How does a small helical protein grip a surface made mostly of loops, where greasy side chains sit beside charges and exposed backbone? This site on a DUF2480 family protein from Flavobacteriales asks a binder to cover leucine, isoleucine and proline without stranding the polar groups around them.

The target sequence: MQDEIINKVANSVLEVFDLEDYYAKEIRTQIDISHWLYEGLLLKEKDFREVLKKHDWSQYENHYVAIHCSTEAIIPAWASILVTIHVSPFAKKVVSGSLQDLETALYQEILPTIDYSKYQDKPVIIKGCSKKPVPESAYILAVQKLQPFAKRIMYGEACSAVPLFKRK

The starting 83-residue minibinder: QREEYEQILYNIYLEYLSLSKSKDEIKDIYEEIIKNFRWHPAGSMTEAQAYERGIRKLRKLFRRILRREAIAAGGDPSPITDN

The two are predicted to dock like this:
Amino acid sequence: MQDEIINKVANSVLEVFDLEDYYAKEIRTQIDISHWLYEGLLLKEKDFREVLKKHDWSQYENHYVAIHCSTEAIIPAWASILVTIHVSPFAKKVVSGSLQDLETALYQEILPTIDYSKYQDKPVIIKGCSKKPVPESAYILAVQKLQPFAKRIMYGEACSAVPLFKRK
Amino acid sequence: QREEYEQILYNIYLEYLSLSKSKDEIKDIYEEIIKNFRWHPAGSMTEAQAYERGIRKLRKLFRRILRREAIAAGGDPSPITDN
């Protein structure tokens, strides 16, 4: 009882940092270059350029796009660049790699833009467990951004937080 | 080492050119593979790694052609692997 009352008073100053709040809303799309290759393995330049010309790039309007090749095809370095040139007028962001690489890139872009001064001298819980695919690298970056400001950093939920850092 | 790898690719090409009825397709694949090596491979792959992959992919594509021909002729494709 006494500890719960004290926790409620402490919680009046407790800040929650939830990485899910910064999860970008727009559709994620993966473009697999292998579908435009001969037998999924060989880029034939003339055929590749023709397929790209005929492709409906407007379907990616406001999407976040990850470009990859799912086969072990040998692809000239310029192939992904040409795909990017076609999709870039429509997509909000284009990356090379997996959907996981895309999420990492999105958090690397947004987390530095946050004003962390509101956490100055505050106890902060980095909320664990997300319904969104928040990459582990986002938690590591968030700690780097919070640590100069926060008085304490914990992980999890308010009633079961794991203490991680305390400013002396 | 480039010249050695290109010779290996050419010898594979000649081998499958003699085996396949699809002469134009065999030639076209070979020419495109050589073009792909003249343009810098994507990523951090070394030139040697790129050629080794190219050799494997050339053989794989050519074996697929022979399997397709065997099936079309009503034969048994199982002796011809894609590896």

All structures and binding effects here are computed, and only experiments could confirm them. Each trial makes a swap in the parent sequence, meaning the best design up to that point, and is judged against it.

## Trial 1: p.Asn36Pro

Binder Asn36, in helix 2, hydrogen-bonds to the backbone of target Leu43 and rests against Pro76. With proline there, the design ranks worse and the parent sequence stays. No reliable bound arrangement emerges, but proline cannot donate a hydrogen bond and probably disturbs the helix too.

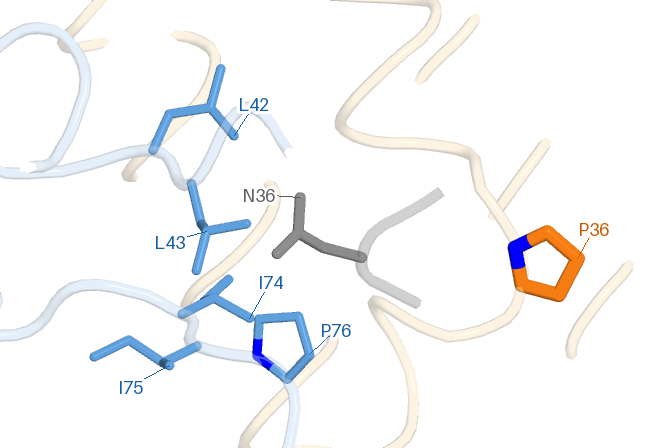
The p.Asn36Pro variant is laid onto the parent's pose, with the old side chain gray, the new one orange and target residues, including Leu43 and Pro76, blue. Throughout, dashed lines are the polar contacts of just the one model drawn; the text counts only contacts that most of the models share.

## Trial 2: p.Glu32Val

Valine replaces binder Glu32, which lies against target Leu42 and Lys44 from helix 2. The calculation disfavors the swap, and it is dropped. The variant's placement is uncertain; plausibly, short, branched valine loses reach and suits a helix less well.

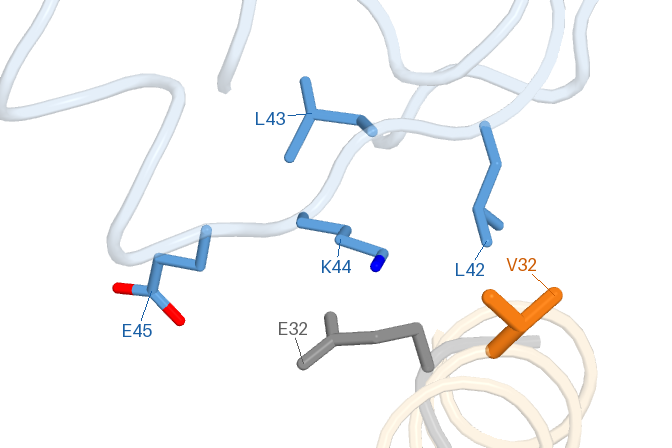
The p.Glu32Val variant is overlaid on the parent's pose beside target Leu42, Leu43, Lys44 and Glu45.

## Trial 3: p.Arg64Glu

This swap reverses the charge of binder Arg64 in helix 3, which forms a salt bridge with target Glu39 and hydrogen-bonds to its backbone. It is expected to reduce affinity and is not kept. The complex cannot be modelled with confidence, though repulsion between the glutamates is a likely cause.

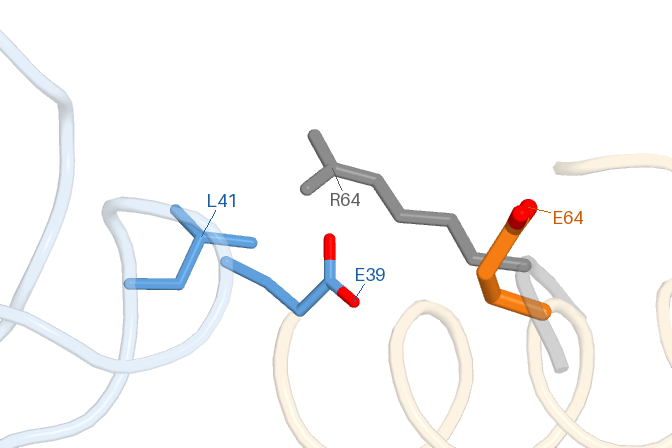
The p.Arg64Glu swap is shown with target Glu39 and Leu41.

## Trial 4: p.Glu32Trp

Binder Glu32, the neighbor of target Leu42 and Lys44, now becomes tryptophan. This ranks worse, so glutamate remains. There is no dependable structure to inspect, but setbacks with both small and large hydrophobic residues suggest that a flexible, polar side chain suits this spot near a lysine.

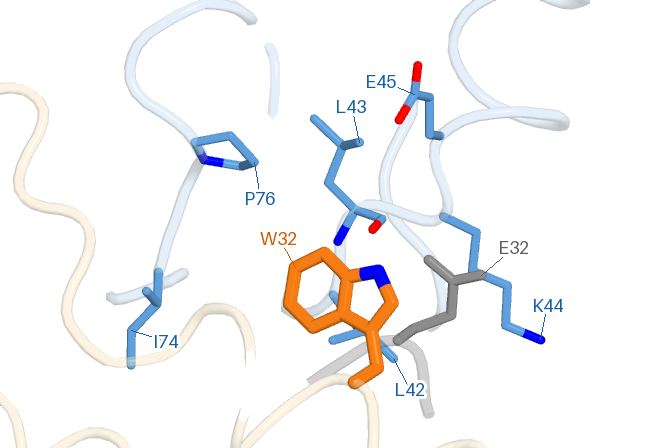
The p.Glu32Trp swap appears among target residues including Leu42, Lys44 and Pro76.

## Trial 5: p.Ile33Met

In helix 2, binder Ile33 presses against target Leu42. Methionine in its place ranks far better and enters the parent sequence.

Met33 touches the same leucine, while contacts shift on helix 3. Binder Arg53 gains a salt bridge to target Glu72, and binder Lys57 gives up its packing and salt bridge there for a hydrogen bond to the backbone of target Thr71. Unbranched, flexible methionine may let the helices settle more comfortably onto the site.

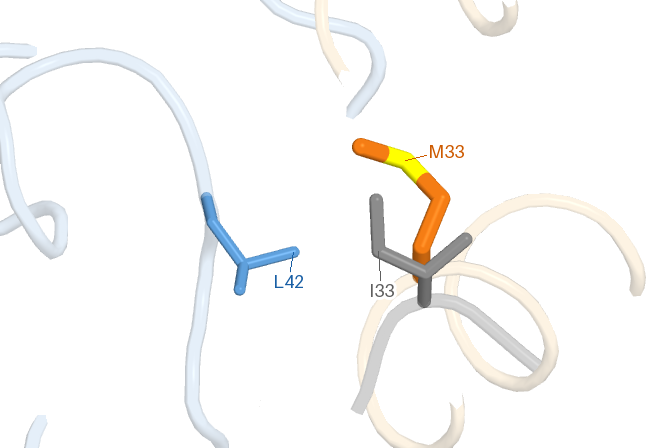
The p.Ile33Met swap is shown against target Leu42.

## Trial 6: p.Trp39Ala

Binder Trp39, at the end of helix 2, contacts target Pro76 and Trp78 and shares a backbone-to-backbone hydrogen bond with Ala77. Trimming it to alanine is expected to enhance affinity, and the swap carries forward.

Ala39 keeps the Pro76 contact and the hydrogen bond but loses Trp78, and binder Arg53 leaves target Ile74. These losses do not explain the gain; perhaps the bulky ring is awkward to accommodate.

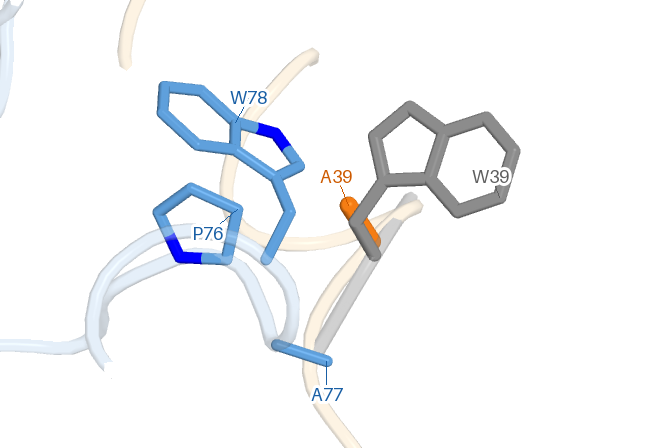
The p.Trp39Ala swap is drawn beside target Pro76, Ala77 and Trp78.

## Trial 7: p.Pro77Ser

Serine replaces the binder's own Pro77, a loop residue with no consistent target contact. The ranking is essentially unchanged, and the parent sequence stands. Serine finds no lasting partner either, which probably accounts for the result.

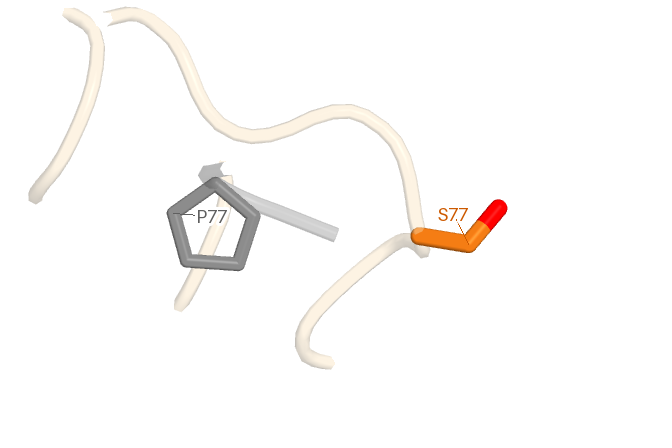
For p.Pro77Ser, the old binder is laid onto the new pose, with no target residue near enough to draw.

## Trial 8: p.Ile29Val

Binder Ile29 in helix 2 nestles against target Tyr38 and Leu42. Shortened to valine, it ranks about the same, so isoleucine stays. Val29 reaches both partners, and binder Arg53 regains target Ile74. The extra carbon of isoleucine appears dispensable.

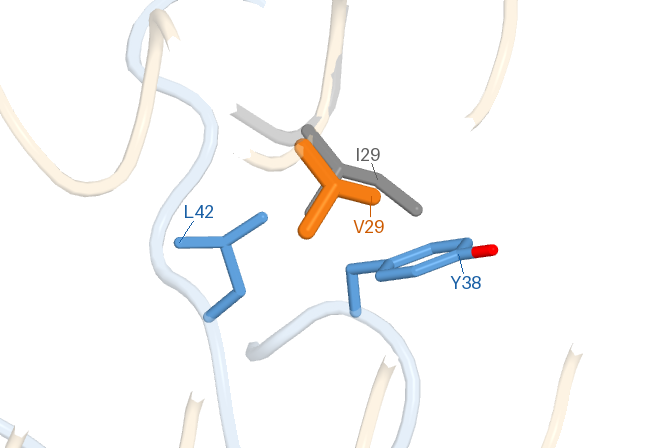
The p.Ile29Val swap is shown with target Tyr38 and Leu42.

## Trial 9: p.Asp28Tyr

Tyrosine takes the place of binder Asp28, a helix 2 residue salt-bridged to target Lys44. The calculation strongly disfavors this swap, and it is discarded.

The ring lies against Lys44 without pairing its charge. Binder Glu32 also loses its contact with that lysine, and binder Leu61 loses target Leu42, suggesting that the bulky ring unsettles the wider interface.

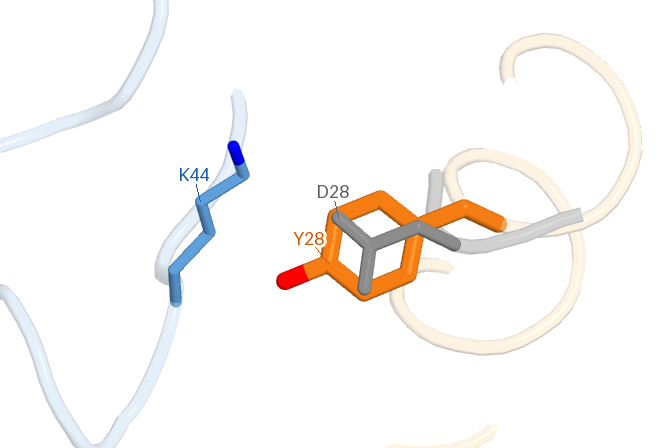
The p.Asp28Tyr swap is drawn next to target Lys44.

## Trial 10: p.Arg64Glu

The charge reversal returns in a parent sequence carrying p.Ile33Met/p.Trp39Ala. Here binder Arg64 lies along target Glu39, forming a salt bridge and a hydrogen bond to its backbone. Glutamate again ranks worse and is left out. Glu64 holds no persistent contact with the target, as one might expect of an acid facing another acid.

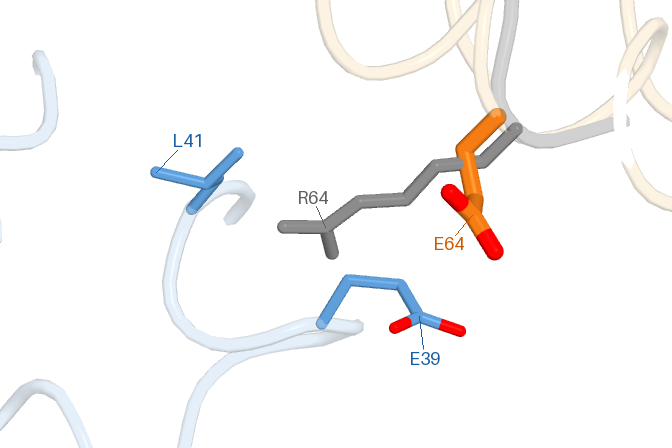
Target Glu39 and Leu41 accompany the p.Arg64Glu swap.

## Trial 11: p.Lys57Asn

From helix 3, binder Lys57 touches target Leu41 and hydrogen-bonds to the backbone of Thr71. Asparagine at this position is favored by the calculation and joins the parent sequence.

Asn57 bonds to the backbone of target Glu72 instead. Binder Arg56 takes over the Glu72 salt bridge from Arg53, which now leans on target Ile74. A shorter, neutral side chain may satisfy the loop backbone while leaving the arginines better placed.

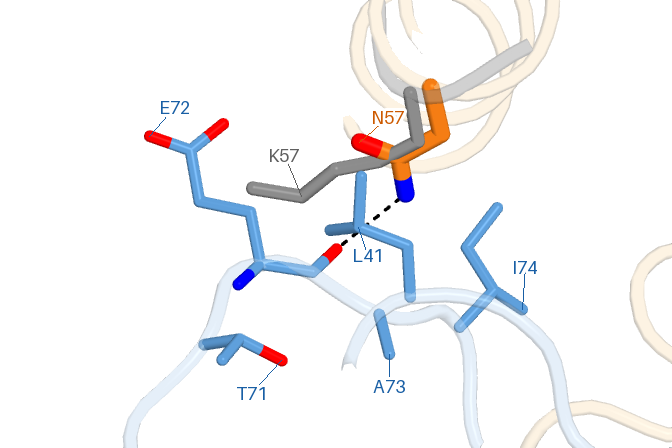
The p.Lys57Asn swap appears with target residues including Leu41, Thr71, Glu72 and Ile74.

## Trial 12: p.Phe37Leu

Binder Phe37 in helix 2 only grazes target Ile74. Changing it to leucine is expected to enhance affinity, and the swap is kept. Leu37 makes fuller contact with Ile74, probably because its shape fits where a rigid, flat ring does not.

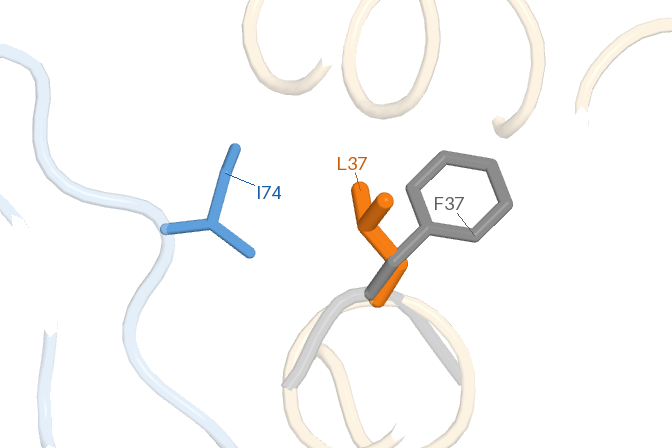
The p.Phe37Leu swap is shown against target Ile74.

## Trial 13: p.His40Gly

Glycine replaces binder His40, a loop residue that skims the target from Ile74 to Ala77. The calculation has no clear preference, so histidine remains.

Backbone hydrogen bonds now link Gly40 to target Ala77 and binder Ala42 to target Ile75. Meanwhile, binder Ala39 loses its hold on target Pro76 and Ala77, and binder Pro41 also leaves Ala77. Gains and losses seem to cancel.

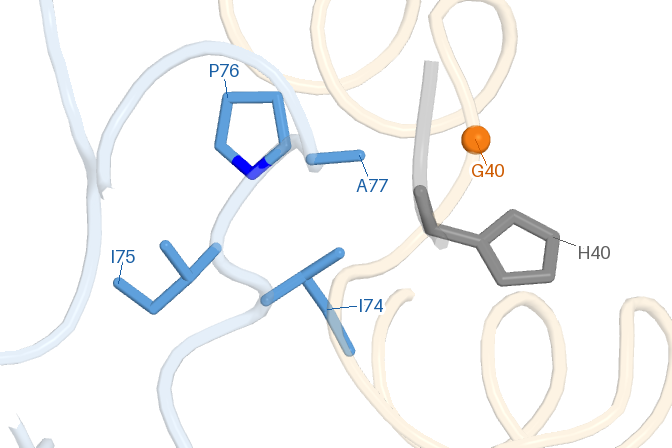
The p.His40Gly swap is drawn alongside target Ile74, Ile75, Pro76 and Ala77.

## Trial 14: p.Asp28Leu

Binder Asp28, still paired with target Lys44, becomes leucine. Predicted affinity hardly changes, and the parent sequence is retained. Leu28 merely brushes the lysine, so the salt bridge looks expendable. The penalty for tyrosine, seen in an earlier parent sequence, more likely reflects its size or shape than the lost charge.

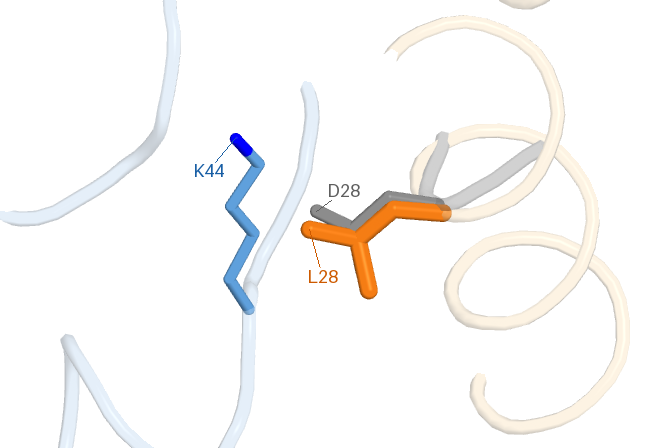
The p.Asp28Leu swap is shown near target Lys44.

## Trial 15: p.Asn36Trp

Tryptophan replaces binder Asn36, which bonds to the backbone of target Leu43 and touches Pro76. The variant ranks worse and is set aside.

Trp36 preserves the hydrogen bond and spreads across target Leu43, Glu45, Pro76 and Trp78. However, binder Ala39 and Pro41 lose their contacts with target Pro76 and Ala77, including the backbone hydrogen bond. The ring may wedge this region apart, without the replacement backbone bonds seen with Gly40.

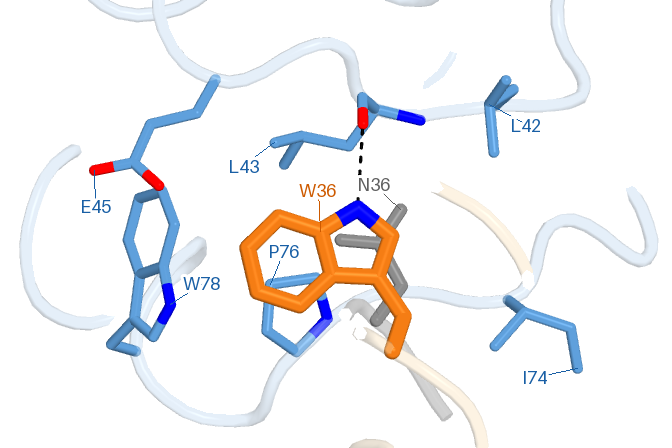
The p.Asn36Trp swap appears among target residues including Leu43, Glu45, Pro76 and Trp78.

## The final design

The best design carries p.Ile33Met/p.Phe37Leu/p.Trp39Ala/p.Lys57Asn. It ranks far better than the start, and its interface is predicted with confidence.

Its sequence: QREEYEQILYNIYLEYLSLSKSKDEIKDIYEEMIKNLRAHPAGSMTEAQAYERGIRNLRKLFRRILRREAIAAGGDPSPITDN

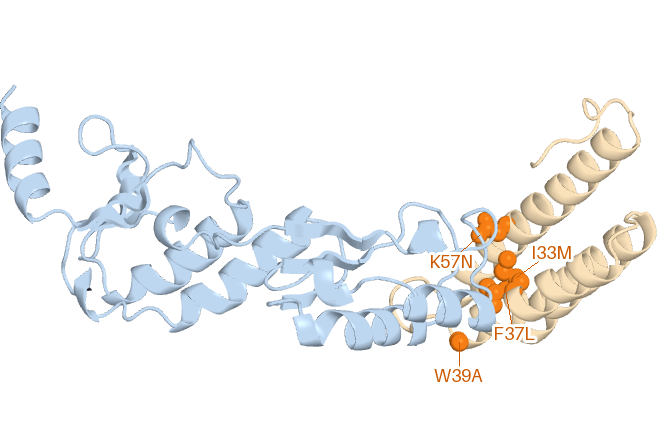
The final complex shows the target in pale blue and the binder in pale orange, with side chains that differ from the start as orange spheres.

## What this target wants

The predictions favor a hydrophobic center built from medium-sized side chains. On the binder, that means methionine at 33 against target Leu42, leucine at 37 against Ile74, and isoleucine or valine at 29 against Tyr38 and Leu42. Binder Lys60 and Leu61 cover target Leu41, though neither is varied here.

Around that center, they favor polar groups that meet the target's backbone: binder Glu32 with Glu45, Asn36 with Leu43, Asn57 with Glu72, and Arg64 with Glu39, whose charge it also complements. At binder position 39, alanine is enough to touch target Pro76 while its backbone bonds to Ala77.

The calculation argues against proline at binder position 36, valine at 32 and a negative charge at 64. It also consistently prefers smaller residues over the aromatics examined at 28, 32, 36, 37 and 39, which suggests that fit matters more than bulk on these loops.